# Mutations to an antibody Fv against a bacterial DUF4162 domain-containing protein

Target, a DUF4162 domain-containing protein: MDEADRCSRVGLMYQGQMLLQETPKNIRDLVPGDMIEIVPDDRLAAEKVLEDIPGVIEIQNYGERLHVIVDSGNQRIKKIKKSLRKNGLKIQDINITSPKMEEAFIHLIQDKIKGSSSELPGEEDKSGS

Starting Fv, numbered sequentially along each chain: VH: QVQLQESGPGLVAPSQSLSITCTVSGFPLEDYLLNWVRQPPGKGLEWLGMIDLDSNTYYNSALKSRLSISKDNSKSQVFLKMNSLHTDDTARYYCARLYGGYLLYWGQGTTLTVSS VL: DIVLTQSPASLSASVGETVTITCRASGNIGFRLAWYQQKQGKSPQLLVYSALLLADGVPSRFSGSGSGTQYSLKINSLQPEDFGSYYCQHKDKDIFTFGGGTKLEIK

Structure prediction before any mutation:
Amino acid sequence: MDEADRCSRVGLMYQGQMLLQETPKNIRDLVPGDMIEIVPDDRLAAEKVLEDIPGVIEIQNYGERLHVIVDSGNQRIKKIKKSLRKNGLKIQDINITSPKMEEAFIHLIQDKIKGSSSELPGEEDKSGS
Amino acid sequence: QVQLQESGPGLVAPSQSLSITCTVSGFPLEDYLLNWVRQPPGKGLEWLGMIDLDSNTYYNSALKSRLSISKDNSKSQVFLKMNSLHTDDTARYYCARLYGGYLLYWGQGTTLTVSS
Amino acid sequence: DIVLTQSPASLSASVGETVTITCRASGNIGFRLAWYQQKQGKSPQLLVYSALLLADGVPSRFSGSGSGTQYSLKINSLQPEDFGSYYCQHKDKDIFTFGGGTKLEIK
């Protein structure tokens, strides 16, 4: 099993720099909290409502779906349903799920961008060469 | 601006009960999960418990027979009660707000001394 | 339940040195580990989350590493304000666990 896990490792690259090389399982653990997958009737309107909901860490758009990273899925799912419905939005599907590699990559990149005021990912490597 | 402030009796005799209050401001209490953590003098952090949005409670298994956490959303207050106090319960008691599986916002803590 | 074991329990170092503190988990917890700094007389502050990522406002001289069961916090170019205690933490569903702590004293 360790050999298969090694063969399954993937690299995250950003601006020509290797940020991380890990298994998909471990990469998904980088996402703080839980993910809620929502299929609303109006994705853009839902996104605006969700931005103001307590405990929402990050919202990612996937076509008709929203992937909402929250501090706790079991605690937030009721509030999310209530807020969307209060704003006249219908929910075709909503469930708590595990983040996937793409969500983890987006979160890691967004964290690096927010932290860029202190250091850019590529600058340290160039100075060391 | 998120603020948490603990208040309590300061000094309590053994076998008595403790009640500590965490008063929060800068956010609606009803929308967040609150945790209690203590620290005996010169020792490490010990998680005590958490209260969720629906007032369900979760406790450190070693202490849960003596602990009770509750809240009053209208007063922005969370309460920690502990029965049958020992001198080993002497500690600084903190409340903290959950963020993404971690405790980002902490109160300044209040000291409880259990002494005969 | 996961147990977190920190080492060393205490450490003395001079300003400008690089120090490393470790945290070992009793089972595989992936990247679901945080580091907290507690300066003397102050409340704990989140320093690193998800084992690797710096909390907002944390100086770049701090770095977290590790996964699975072995984790490290590294402090480059130690400053006088870095003395205090450091704790690792894991959350499993609704239960939190702290490591025993590492006390860092500046010579």

All structures and outcomes here were computed, and none came from a binding experiment.

## Step 1: VH L53Y

VH L53, in CDR-H2, packed against Q75 and R76 on a target helix, and its backbone hydrogen-bonded to Q75. With tyrosine there, the design ranked worse and was dropped. No reliable pose emerged; the ring may have been too bulky for the site.

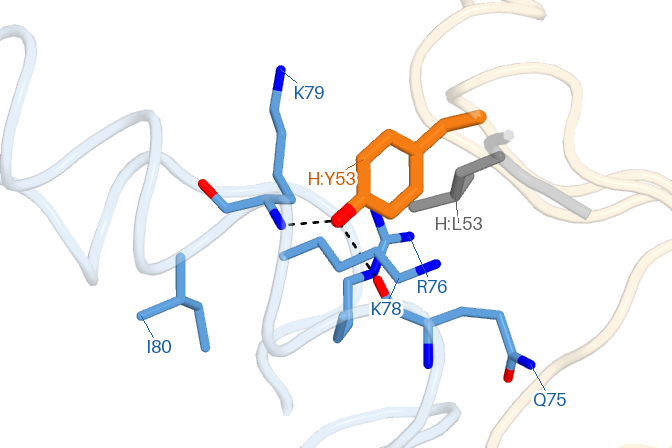
VH L53Y near target Q75, R76 and K79, with the old side chain gray, the new one orange and target residues blue. Here and below, any dashes link polar atoms that lie close in one sampled model; the description keeps to bonds found in a majority of the models.

## Step 2: VH L98P and VL S50R

VH L98, in CDR-H3, had no consistent target contact, while VL S50, in CDR-L2, lay against target L30 and hydrogen-bonded to its backbone. The pair ranked worse and was discarded. The binding mode became uncertain. Proline could have distorted the loop, or arginine could have crowded a spot suited to serine.

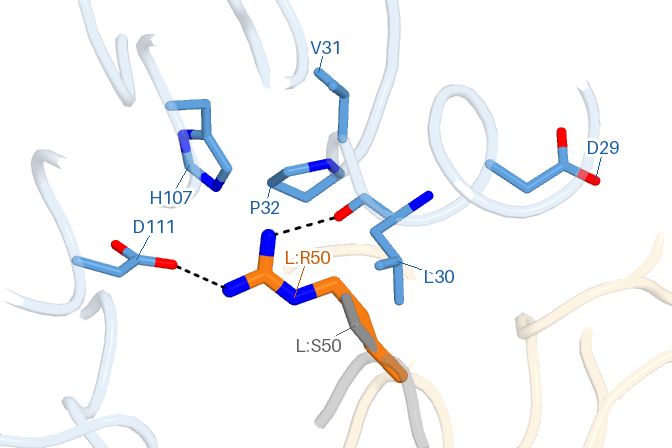
VL S50R near target D29, L30 and P32.

## Step 3: VH L33F and VH G101S

VH L33, in CDR-H1, rested on target Q75, and VH G101, in CDR-H3, made no lasting contact. The modelled interface deteriorated, so the parent sequence stayed. Without a trustworthy pose, neither the larger ring nor the loss of glycine's flexibility could be singled out.

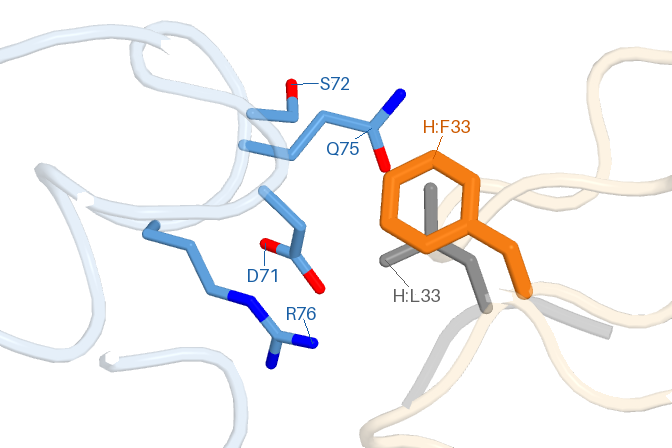
VH L33F near target D71, S72 and Q75.

## Step 4: VH L53I and VL D92Y

Isoleucine replaced the VH leucine lying on target Q75 and R76, and tyrosine replaced a CDR-L3 aspartate with no stable contact. The design ranked about level and was not adopted. Isoleucine preserved leucine's size and hydrophobicity, but the pose was too uncertain to show whether the packing survived.

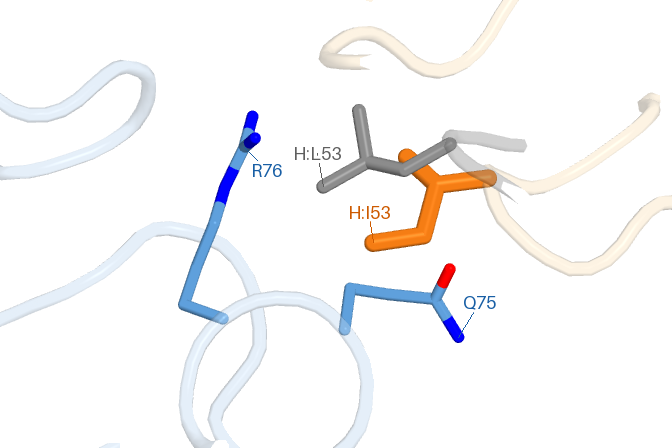
VH L53I beside target Q75 and R76.

## Step 5: VH L33F and VL Y49K

The VH L33 contact with target Q75 was altered again, this time along with framework residue VL Y49, which hydrogen-bonded to target D111. The ranking hardly moved, and the parent sequence was retained.

VH F33 packed on target S72 and Q75. VL K49 formed a salt bridge with D111 but sat near the like charge of target K114. Meanwhile VH Y99 lost its packing on target I57, and VL F31 and R32 lost theirs on D29. Gains and losses may have cancelled.

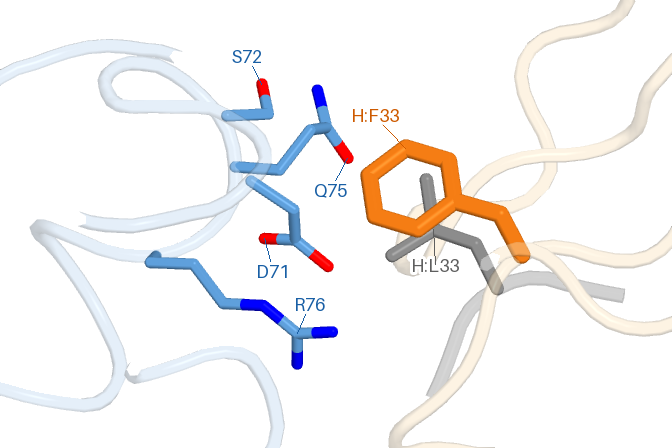
VH L33F near target S72, Q75 and R76.

## Step 6: VH Y99H and VH G100D

In CDR-H3, VH Y99 packed on target I57, while VH G100 grazed target P32, G33, I57 and D71. Changing both ranked worse, and neither was kept. No dependable pose was found. Histidine offered I57 less hydrophobic surface, and the aspartate may have been repelled by D71.

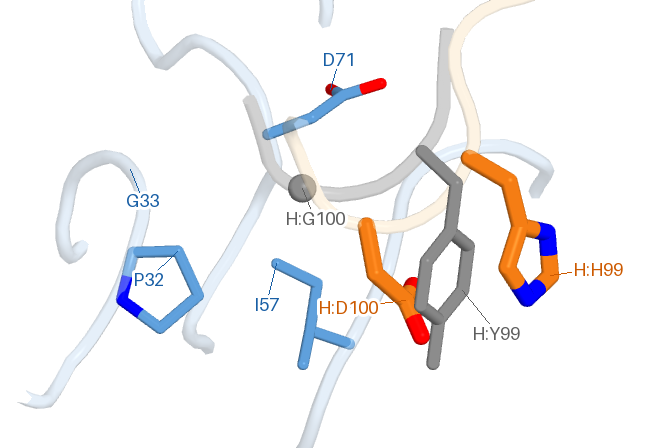
VH Y99H and G100D near target P32, G33, I57 and D71.

## Step 7: VH G101K

VH G101 had no regular contact with the target. With lysine in its place, the modelled interface improved, and this became the parent sequence.

VH K101 packed on target loop residue P32 and made a backbone-to-backbone hydrogen bond with it. VH Y102 and VL Y49 also settled on P32, and Y49 gained a hydrogen bond to target H107. Because no salt bridge appeared at this step, the benefit probably came from packing and a better seated loop more than from charge.

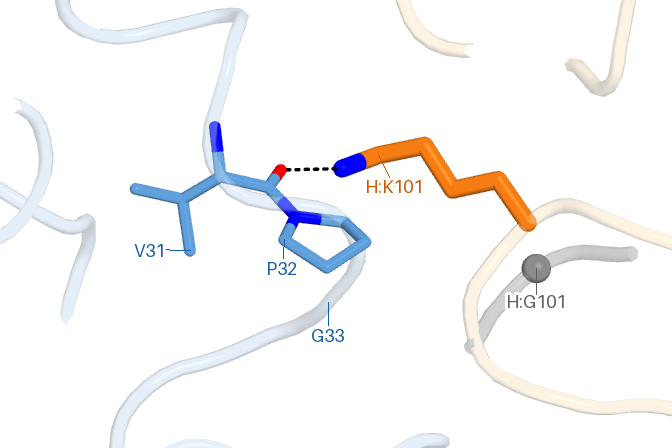
VH G101K beside target V31, P32 and G33.

## Step 8: VH D54Y and VL F31L

VH D54, in CDR-H2, had initially formed a salt bridge with target K78 but now only brushed Q75. VL F31, in CDR-L1, covered target E22, N26, D29 and L30. The double mutant ranked far better and was carried forward.

VH Y54 packed on Q75 and hydrogen-bonded to its backbone. VL L31 kept the phenylalanine's packing partners and added a backbone hydrogen bond to D29, while VL S50 gained a bond to the D29 backbone. Tyrosine's reach and a closer fit of the smaller leucine could both have helped; their shares were not separated.

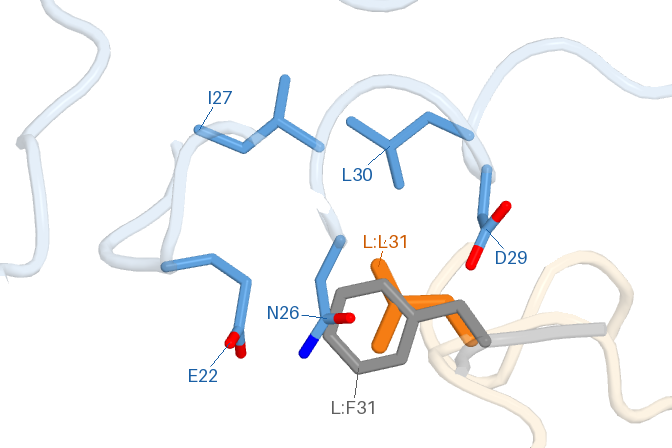
VL F31L against target E22, N26, D29 and L30.

## Step 9: VH D31H and VL Y49L

VH D31, in CDR-H1, packed on target P54, bonded to R76 through its backbone and formed a salt bridge with K79. VL Y49 packed on target P32 and H107 and hydrogen-bonded to H107 and D111. The modelled interface deteriorated, and both mutations were dropped.

VH H31 kept the P54 and R76 contacts but merely packed on K79, as VH L53 now did too. VL L49 had no consistent contact. Losing the tyrosine's network was a likely cost, possibly compounded by the missing salt bridge.

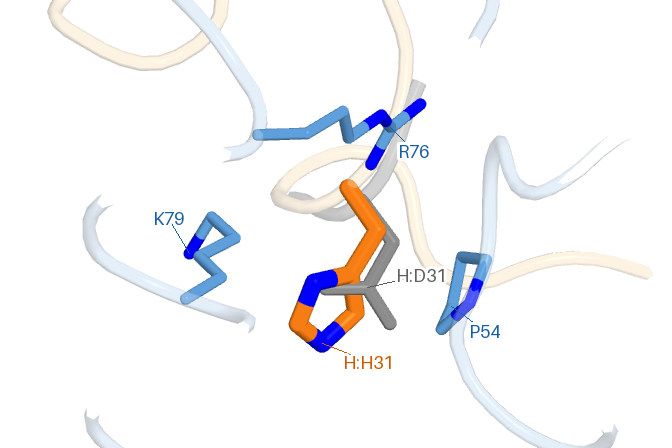
VH D31H near target P54, R76 and K79.

## Step 10: VH L53F and VL L54I

VH L53 still sat on target Q75 and R76, whereas VL L54, in CDR-L2, scarcely reached target D111. This pair ranked worse and was set aside.

VH F53 kept the old contacts and added target K79, and VL I54 remained marginal. The contacts did not explain the decline, although together with step 1 it hinted that VH position 53 disfavored rings.

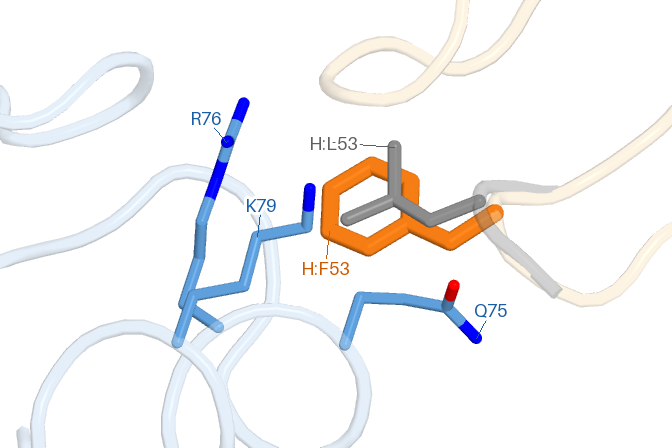
VH L53F against target Q75, R76 and K79.

## Step 11: VH Y102A and VL I29V

VH Y102, in CDR-H3, packed on target P32, and VL I29, in CDR-L1, only skimmed target D29. Shortening both gave a design that ranked worse, leaving the parent sequence unchanged.

VH A102 lost the contact, and VH K101 lost its backbone bond to P32. VL V29 stayed peripheral, and VH L53 picked up target K79. The tyrosine ring had probably both covered the proline and steadied its neighbor.

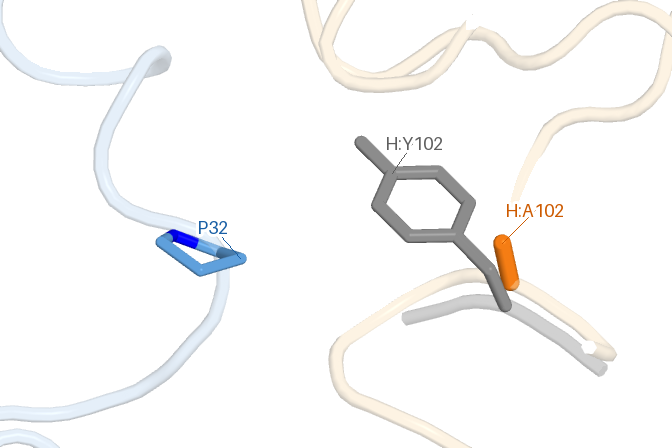
VH Y102A near target P32.

## Step 12: VH Y99W and VL A55I

VH Y99 lay on target strand residue I57, and VL A55, in CDR-L2, had no persistent contact. The modelled interface improved, and both mutations entered the parent sequence.

VH W99 spanned I57 and P32, while VL I55 showed no steady contact at this stage. VH K101 gained packing on target G33, and framework residue VL S67 hydrogen-bonded to target E22. The broader ring plausibly suited the two nonpolar side chains, though it was not tested alone.

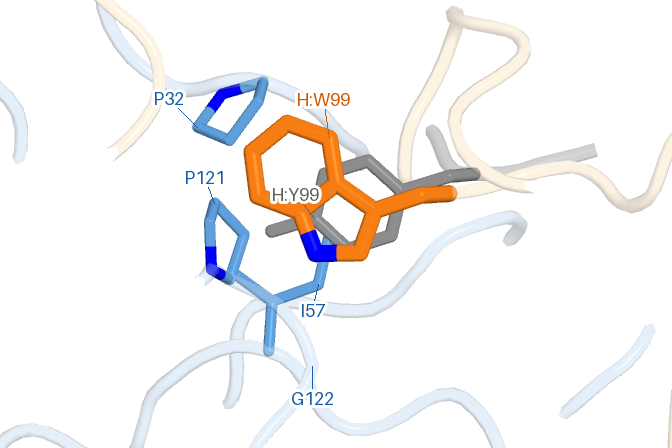
VH Y99W near target P32 and I57.

## Step 13: VH P28L and VH L33M

Both positions lay in CDR-H1, where VH P28 made no sustained contact and VH L33 packed on target Q75. The result ranked better and became the parent sequence.

VH M33 reached target D71 as well as Q75, and VH K101 hydrogen-bonded to the D71 backbone, although VH D31 lost its salt bridge with target K79. Flexible methionine may have fitted more closely. VH L28 made no steady contact, but removing proline could have relaxed the loop.

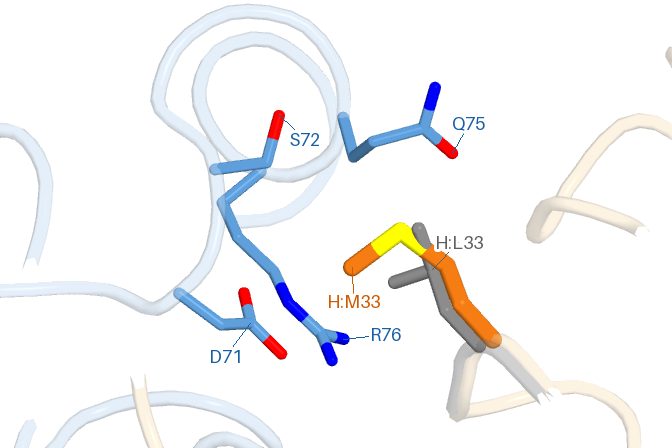
VH L33M near target D71, S72 and Q75.

## Step 14: VL R32Y

VL R32, in CDR-L1, packed on target D29 and formed a salt bridge with it. The tyrosine variant ranked worse and was rejected.

VL Y32 still packed on D29, but offered only a neutral hydrogen bond. The bonds from VH K101 to target D71 and from VL Y49 to target D111 also disappeared. The charge pair had probably helped to position the whole Fv.

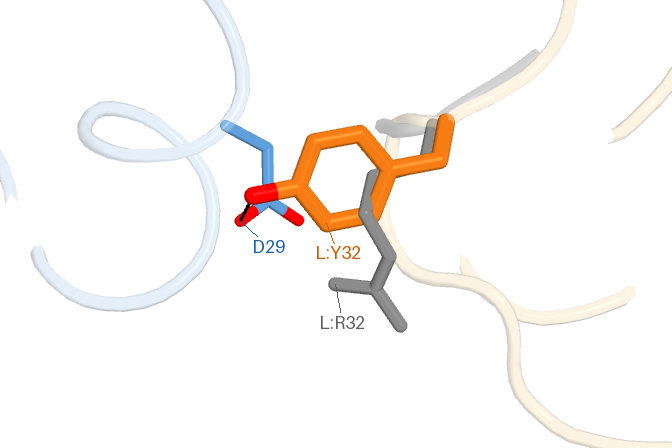
VL R32Y beside target D29.

## Step 15: VL L53K

VL L53, in CDR-L2, had begun on target L108 and D111 but now rested on L30. Lysine made the modelled interface deteriorate, so leucine stayed.

VL K53 left L30, packed on L108 and formed a salt bridge with D111, while VH K101 lost its bond to target D71. The new charge pair apparently did not repay the lost leucine-to-leucine packing.

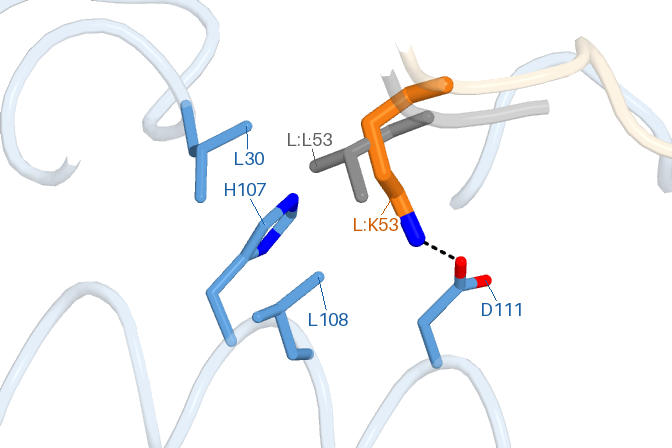
VL L53K among target L30, L108 and D111.

## Step 16: VH D52L and VL L31E

VH D52, in CDR-H2, packed on and hydrogen-bonded to target Q75. VL L31 packed on target N26, D29 and L30, with a backbone bond to D29. This combination ranked far worse and was discarded.

No credible pose remained. Leucine could not supply aspartate's side-chain hydrogen bonding, and glutamate brought negative charge toward target D29 and E22. Either could have been responsible.

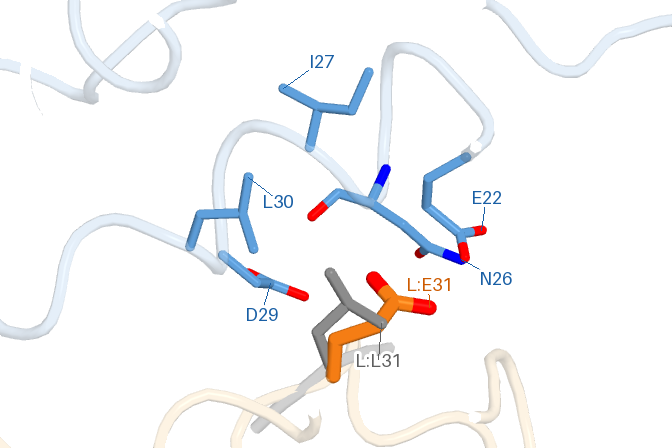
VL L31E, laid onto the earlier design's pose, near target E22, N26, D29 and L30.

## Step 17: VL Y49A and VL D56A

VL Y49 packed on target P32 and hydrogen-bonded to H107 and D111. VL D56, in CDR-L2, touched target K114, L120 and P121 but sat near the like charge of D111. The double alanine ranked worse and was not kept.

VL A49 had no stable contact, VL A56 retained only L120, and VH K101 lost its bond to target D71. Any relief of repulsion was presumably outweighed by the lost contacts.

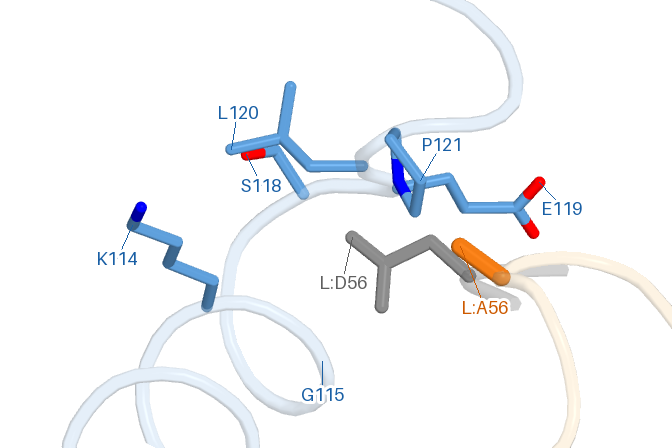
VL D56A near target K114, L120 and P121.

## The final design

The best design came from step 13 and carried VH P28L, L33M, D54Y, Y99W and G101K with VL F31L and A55I. It ranked far better than the start, with a confidently predicted interface. In its final model, VH K101 also formed a salt bridge with target D34, and VL I55 packed on target P121.

Final sequence: VH: QVQLQESGPGLVAPSQSLSITCTVSGFLLEDYMLNWVRQPPGKGLEWLGMIDLYSNTYYNSALKSRLSISKDNSKSQVFLKMNSLHTDDTARYYCARLWGKYLLYWGQGTTLTVSS VL: DIVLTQSPASLSASVGETVTITCRASGNIGLRLAWYQQKQGKSPQLLVYSALLLIDGVPSRFSGSGSGTQYSLKINSLQPEDFGSYYCQHKDKDIFTFGGGTKLEIK

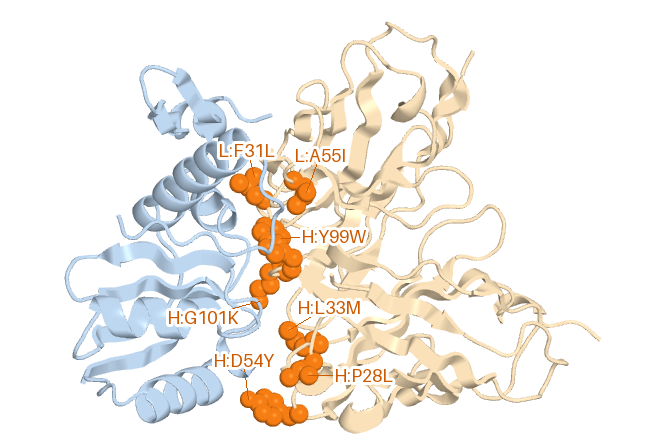
The whole final complex, with the target pale blue, the binder pale orange and side chains that differ from the start as orange spheres.

## What this target wants from a binder

Around target P32 and I57, the predictions favored broad packing from VH W99, K101 and Y102, with lysine the only gain isolated by a single mutation. VL Y49 linked P32 to target H107 and D111, and designs with leucine or alanine there ranked worse.

At target N26, D29 and L30, they favored leucines at VL 31 and 53, a small hydrogen-bonding serine at VL 50 and a positive arginine at VL 32. Around target Q75, they favored flexible VH M33, polar D52, aliphatic L53 and the ring and hydroxyl of Y54, although most of this evidence came from paired mutations.

The predictions argued against rings at VH 53, losing the charge at VL 32 and trading the packing of VL L53 for a salt bridge. More tentatively, they disfavored trimming VH Y102 or adding acids near target D29 and D71.